Student: A phenylalanine in a loop stands out at this site. The target is a CFEM domain-containing extracellular membrane protein from Coniochaeta sp. 2T2.1, possibly just one domain of it, and the binder is a nanobody.

Target sequence: MKLTLLFASLLPLLLPTAAAWRMTFCTAADTCEGETCQTINGTATTEDCFQTPVKDAKSFFSELEGCTELATFSDTVCDHNSLNIAYDAITVDKFCMAGTEYVTNSFGFVC

Starting nanobody: DVQLQASGGGSVQAGGSLRLSCVASQNIFSTYDLGWYRQVPGSQRERVALIIEGQIGYAGSVEGRFTISRDNAKNSIYLQMNNLKPEDSAVYYCRAKKYDDYWGQGTQVTVSS

Predicted structure:
Amino acid sequence: MKLTLLFASLLPLLLPTAAAWRMTFCTAADTCEGETCQTINGTATTEDCFQTPVKDAKSFFSELEGCTELATFSDTVCDHNSLNIAYDAITVDKFCMAGTEYVTNSFGFVC
Amino acid sequence: DVQLQASGGGSVQAGGSLRLSCVASQNIFSTYDLGWYRQVPGSQRERVALIIEGQIGYAGSVEGRFTISRDNAKNSIYLQMNNLKPEDSAVYYCRAKKYDDYWGQGTQVTVSS
Repeated sequence: MKLTLLFASLLPLLLPTAAAWRMTFCTAADTCEGETCQTINGTATTEDCFQTPVKDAKSFFSELEGCTELATFSDTVCDHNSLNIAYDAITVDKFCMAGTEYVTNSFGFVC
Repeated sequence: DVQLQASGGGSVQAGGSLRLSCVASQNIFSTYDLGWYRQVPGSQRERVALIIEGQIGYAGSVEGRFTISRDNAKNSIYLQMNNLKPEDSAVYYCRAKKYDDYWGQGTQVTVSS
């Protein structure tokens, strides 16, 4: 019987779409690509805290699905008093956000 | 209601420079997410440069050539455009977004080869 591919093809149709994210953080202030950058990914959970893959990141590039906000923090634990900026996800997504005003060591989402 | 007035567009030859200005009728630029966008006929508006609470972003196609800046005392943002290319020809729009979403009327930039 050669209908096994049909069963595998139908399974993804019924799965709910998980909110996913992929973040690139760089220590260079003026680019979101190259040797100073590292990329991590995961799924969106509201109020979870994630640590950046590089220390004191100065730029980032986000690839988000379904989240409305991205928050960056200067500490490693997403402490409210260390909040840099709460970005509107749609405005900044898939766009290199660079600058020297802040360093980022943790981040989170609102989904 | 807030109005944004964009100006400074024009025609230049490739390699030239222009400086766009956008003036708001009320003091909103200190708290709103700010940007310059551009549109060629038949395409969607694309992000060119953003300012969000001091963090700045640029499209890869303009990085190193364009500089966005803000003067809160003049209720203005600017886009300095250097080393212009024919591909930079578009209508340029300023935007301020927070609770409301404001757009300027646009200013035409034409770069001839």

How do they meet?

Tutor: Every structure and every verdict on binding here comes from computation, not experiment. Numbering runs sequentially along each chain, with no antibody scheme.

Your phenylalanine is target Phe95. Binder Arg47, in the framework, leans against it and hydrogen-bonds to the backbone of target Thr91 and Asp93. In the binder's CDR2, Leu50 touches target Thr91 and Phe95, Ile52 meets target Tyr87, and Glu53 meets target Ile85. Binder Gln55 rests on target Met97, and both it and binder Ile56 hydrogen-bond to the backbone of target Ala98. From CDR3, Lys97 forms a salt bridge with target Asp88.

Student: So this is our incumbent, the design each mutant is built from and compared with. What does the binder mutation p.Leu50Val do?

Tutor: It is predicted to diminish binding. Valine keeps target Phe95 but trades Thr91 for Met97, and binder Gln55 loses its hydrogen bond to target Ala98. Leucine's extra carbon probably helps it span this patch.

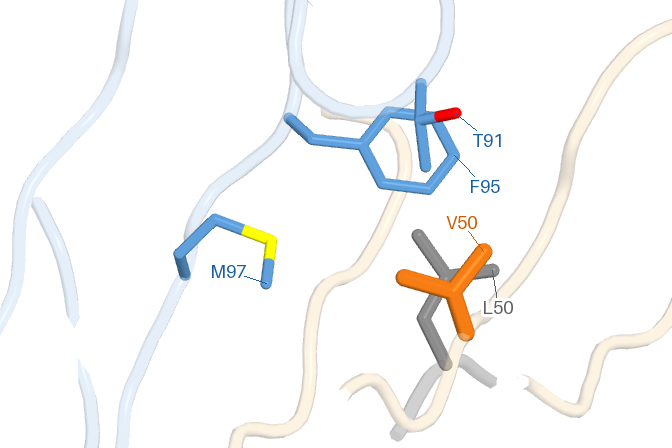
The p.Leu50Val mutation, with the old side chain gray, the new one orange, and target Thr91, Phe95 and Met97 blue. In every panel, a dashed line is a polar contact in that particular model; some don't hold up in repeat predictions, and the text doesn't count them.

Student: What about p.Gly54Phe, also in CDR2?

Tutor: It is predicted to be tolerated, without real benefit, so the incumbent stays. Glycine has no steady partner, whereas the ring lies against target Glu101, and binder Glu53 gains a hydrogen bond to target Tyr102. Added contacts need not improve a design.

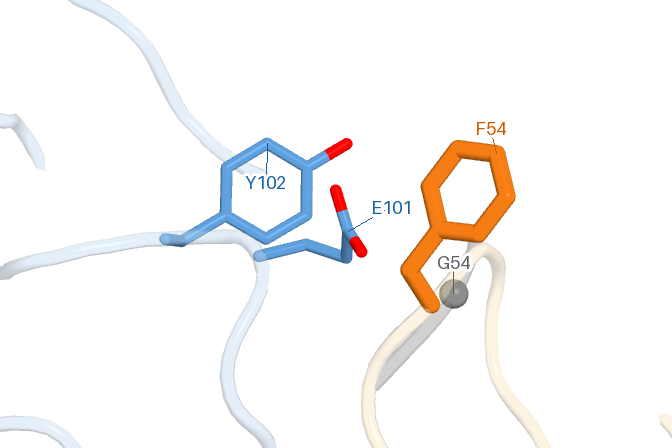
The p.Gly54Phe mutation beside target Glu101 and Tyr102.

Student: And p.Gly57Gln, at another CDR2 glycine?

Tutor: That is a large predicted loss. Glycine only grazes target Phe95, Cys96 and Met97, and with glutamine the nanobody cannot be placed reliably. There may be little room for a side chain.

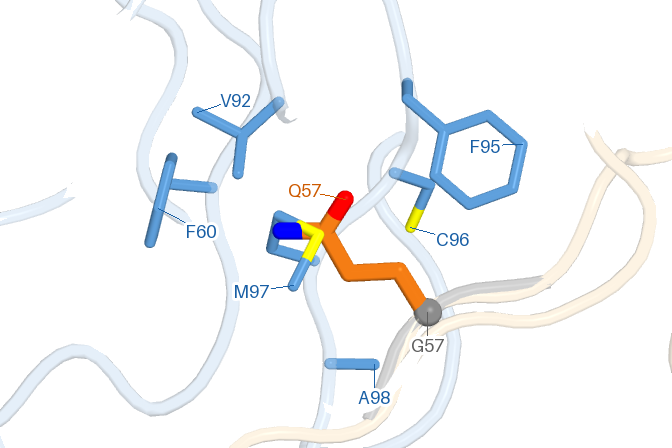
The p.Gly57Gln mutant overlaid on the earlier pose, near target Phe95, Cys96, Met97 and Ala98.

Student: How does p.Ile52Leu, a swap between isomers, fare?

Tutor: It is a poorer predicted binder. Leucine keeps target Tyr87 and adds Thr91 and Met97, while binder Tyr58 gains a backbone hydrogen bond with target Cys96. However, the binder loses its Lys97 salt bridge and the Gln55 bond to target Ala98, suggesting that different branching shifts the fit elsewhere.

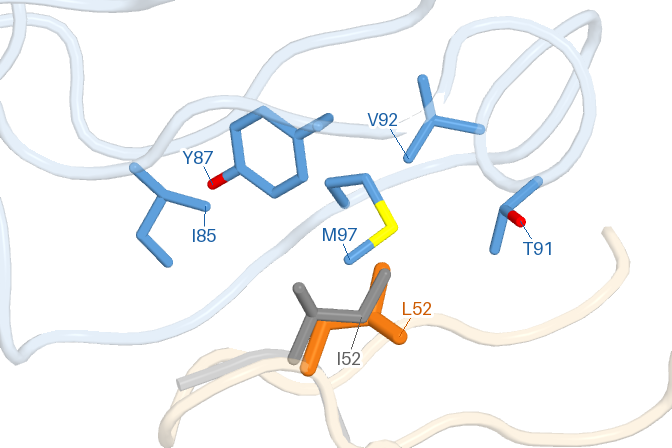
The p.Ile52Leu mutation among target Tyr87, Thr91 and Met97.

Student: What happens with p.Gly54Leu?

Tutor: It brings a predicted gain and becomes the incumbent. Leucine settles against both target Glu101 and Tyr102, where phenylalanine reaches only Glu101, so covering both may matter. Binder Ile52 also picks up target Ile85, and binder Gln55 adds a hydrogen bond to the backbone of target Met97.

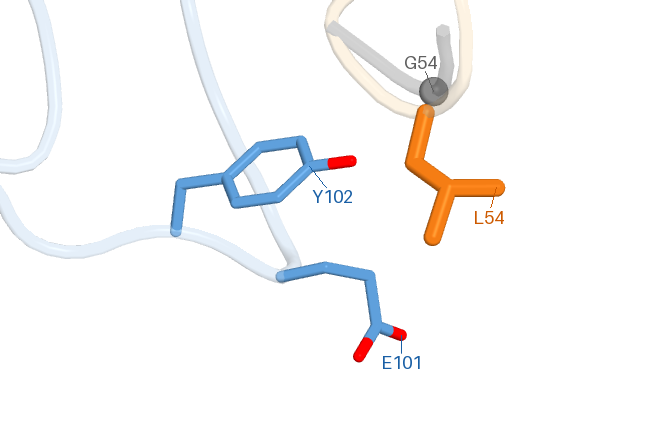
The p.Gly54Leu mutation with target Glu101 and Tyr102.

Student: On that background, what of p.Leu50Asn?

Tutor: It is predicted to be severely damaging, and no trustworthy arrangement of the complex emerges. Asparagine is close to leucine in size, but its polar amide is presumably a poor substitute for hydrocarbon against target Thr91 and Phe95.

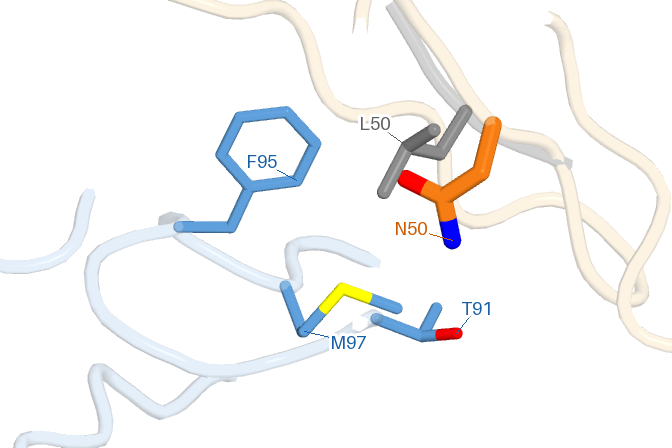
The p.Leu50Asn mutation near target Thr91, Phe95 and Met97.

Student: And reversing a charge with p.Glu53Lys?

Tutor: That is predicted to boost binding, and it is carried forward with Leu54. Either side chain rests on target Ile85, and the new contact is between binder Gln55 and target Tyr102. A positive charge may suit a site bearing acidic residues such as Asp88 and Glu101, although no new salt bridge appears.

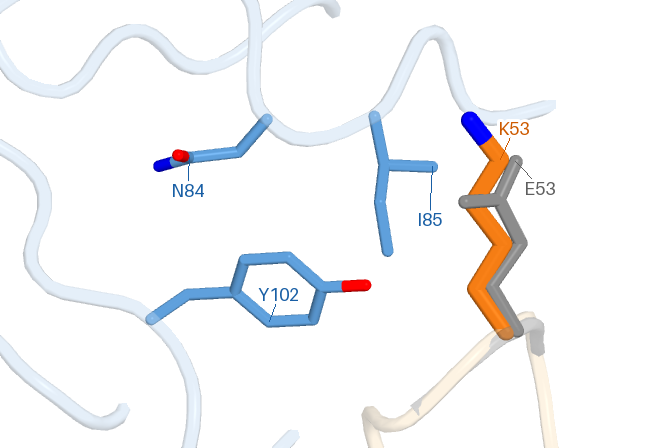
The p.Glu53Lys mutation beside target Asn84, Ile85 and Tyr102.

Student: How does p.Gly57Val compare?

Tutor: It gives a predicted loss. Valine presses on target Phe95 and Met97, which glycine merely brushes. Although binder Gln55 finds new partners, binder Leu50, Ile52 and Leu54 lose target Thr91, Met97 and Glu101, respectively. Even this modest side chain seems to act as a wedge.

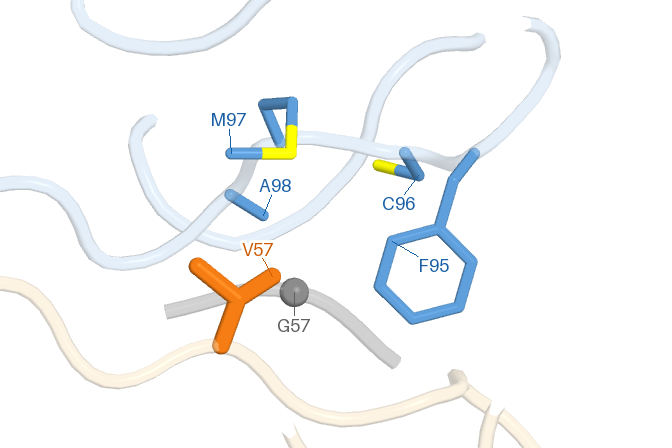
The p.Gly57Val mutation alongside target Phe95, Cys96, Met97 and Ala98.

Student: What does p.Gln55Ile do?

Tutor: It is predicted to be damaging. Glutamine hydrogen-bonds to the backbone of target Lys58, Met97 and Ala98, which isoleucine's side chain cannot do. Isoleucine still touches target Met97, Ala98 and Tyr102 and adds Ile85, but the binder's Lys97 salt bridge and some neighboring packing disappear. Its branched shape may fit too awkwardly to repay the lost bonds.

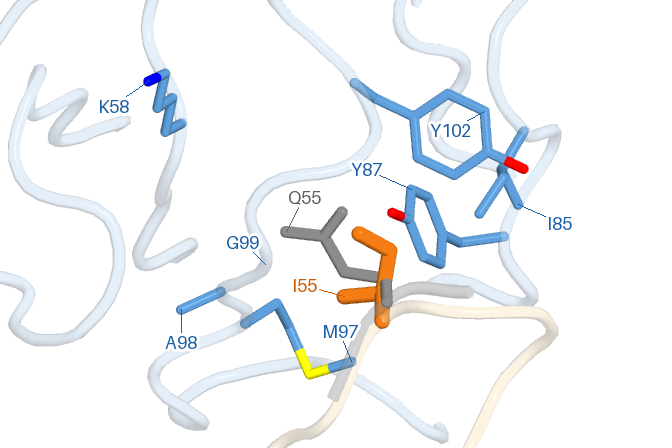
The p.Gln55Ile mutation among target Lys58, Ile85, Met97, Ala98 and Tyr102.

Student: And p.Gly57Trp?

Tutor: The predicted loss is large, with no dependable placement of the nanobody. Glycine lies close to the target stretch from Phe95 to Ala98, so crowding is a likely cause, as with glutamine and valine.

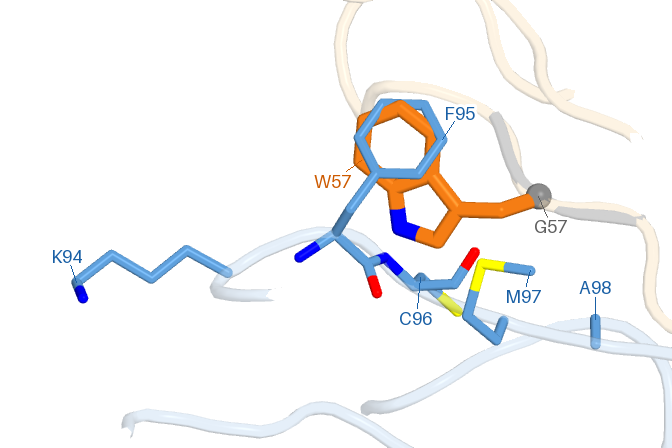
The p.Gly57Trp mutant overlaid on the earlier pose, with target Lys94 through Ala98.

Student: What about its CDR2 neighbor, with p.Ile56Glu?

Tutor: This mutant is a poorer predicted binder. The backbone hydrogen bond with target Ala98 survives, but adjacent binder Gln55 gives up its bonds to the target backbone and bonds to target Tyr87 instead. Isoleucine favors an extended backbone and may help hold its neighbor in position.

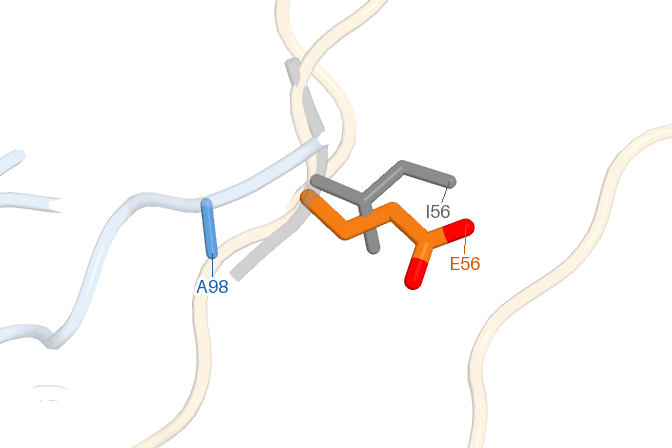
The p.Ile56Glu mutation next to target Ala98.

Student: How does p.Leu50Val behave in the present incumbent?

Tutor: Here it is predicted to diminish binding sharply. Valine again exchanges target Thr91 for Met97, and binder Gln55 loses its hold on target Lys58 and Ala98. New contacts from binder Arg47 to target Ile90 and Thr91 apparently do not compensate. A mutation's cost can depend on its background.

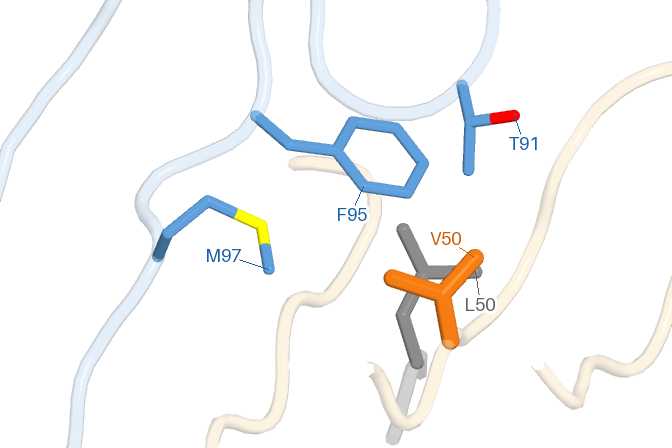
The p.Leu50Val mutation with target Thr91, Phe95 and Met97.

Student: What comes of p.Leu54Glu?

Tutor: It is predicted to be tolerated, roughly matching the incumbent, so Leu54 stays. Glutamate also lies against target Glu101 and Tyr102. Binder Lys53 gains a hydrogen bond to the backbone of target Asn84, while binder Gln55 sheds some contacts. Reaching both partners seems to matter more at position 54 than being hydrophobic.

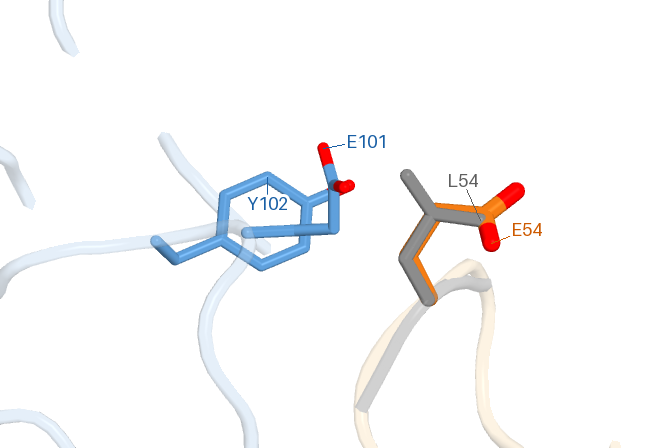
The p.Leu54Glu mutation beside target Glu101 and Tyr102.

Student: And p.Ala59Tyr, further along CDR2?

Tutor: That is a far poorer predicted binder. Alanine sits against target Phe95, whereas tyrosine leaves the binding geometry uncertain. A space that suits a methyl group probably cannot hold an aromatic ring.

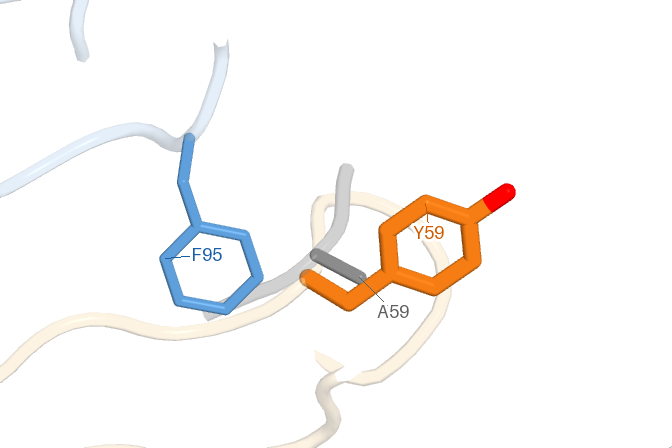
The p.Ala59Tyr mutation next to target Phe95.

Student: How about p.Lys53Ile?

Tutor: The result is a predicted loss. Isoleucine still touches target Ile85, but binder Gln55 parts from target Tyr102. Since glutamate, lysine and isoleucine all reach Ile85, lysine's advantage may lie in its charge or its effect on neighbors.

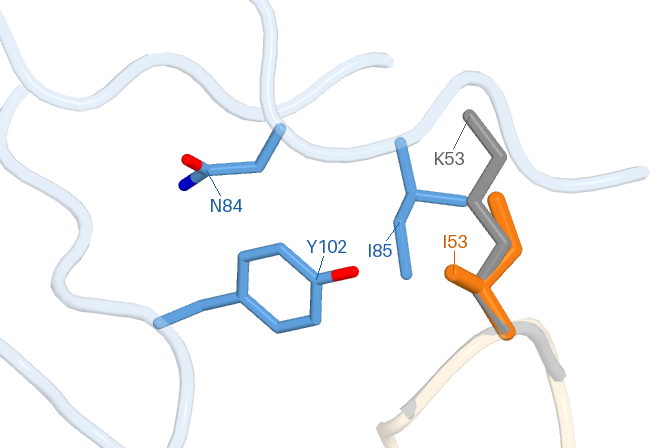
The p.Lys53Ile mutation near target Asn84, Ile85 and Tyr102.

Student: What does p.Gln55Met do?

Tutor: It is predicted to be advantageous, and this mutant becomes the incumbent. Methionine forgoes glutamine's hydrogen bonds to the target backbone, keeps target Met97, Ala98 and Tyr102, and newly reaches Phe60. Unlike isoleucine, it leaves the binder's other contacts intact. A long, flexible, unbranched hydrophobic chain seems to fit well enough to outweigh those bonds.

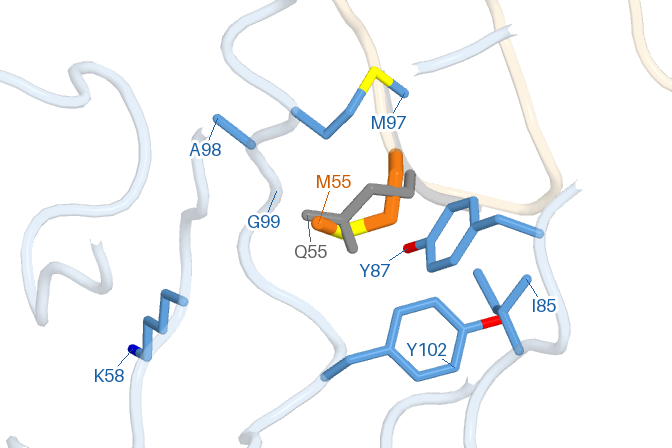
The p.Gln55Met mutation among target Lys58, Met97, Ala98 and Tyr102.

Student: And p.Lys53Pro?

Tutor: It is predicted to be highly damaging. Lysine lies on target Ile85, but the proline mutant yields no credible complex to inspect. Proline restricts the backbone and lacks an amide hydrogen, so it may distort CDR2.

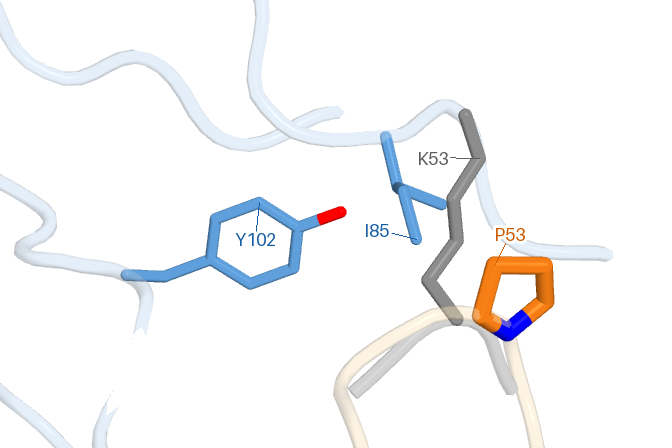
The p.Lys53Pro mutation with target Ile85 and Tyr102.

Student: Which design comes out best overall?

Tutor: The one carrying p.Glu53Lys + p.Gly54Leu + p.Gln55Met. It is a far better predicted binder than the starting nanobody, and its interface is modelled with confidence.

Final sequence: DVQLQASGGGSVQAGGSLRLSCVASQNIFSTYDLGWYRQVPGSQRERVALIIKLMIGYAGSVEGRFTISRDNAKNSIYLQMNNLKPEDSAVYYCRAKKYDDYWGQGTQVTVSS

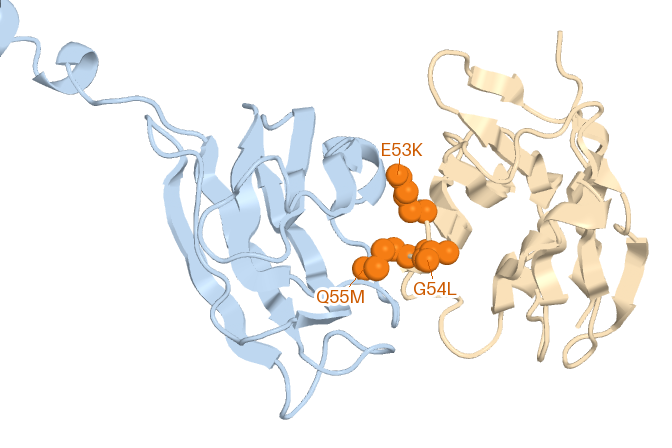
The whole final complex, with the target pale blue, the binder pale orange and the side chains changed from the start as orange spheres.

Student: What does this target want from a binder, then?

Tutor: The predictions favor a closely fitted CDR2. They prefer leucine at binder position 50, against target Thr91 and Phe95, and isoleucine at 52, against target Tyr87 and Met97. Lysine does best of those tried at 53, beside target Ile85. Position 54 suits a side chain reaching both target Glu101 and Tyr102, whether leucine or glutamate, and 55 suits methionine extending to target Phe60.

The favored design also keeps binder Ile56, with its backbone bond to target Ala98. Binder Arg47 and Lys97 supply polar links, though no mutation tests them.

The predictions argue against enlarging binder Gly57 or Ala59 near target Phe95, and against a shorter or polar residue at binder position 50. They also disfavor leucine at 52, isoleucine or proline at 53, isoleucine at 55 and glutamate at 56. Above all, they favor new contacts that leave the surrounding interface in place.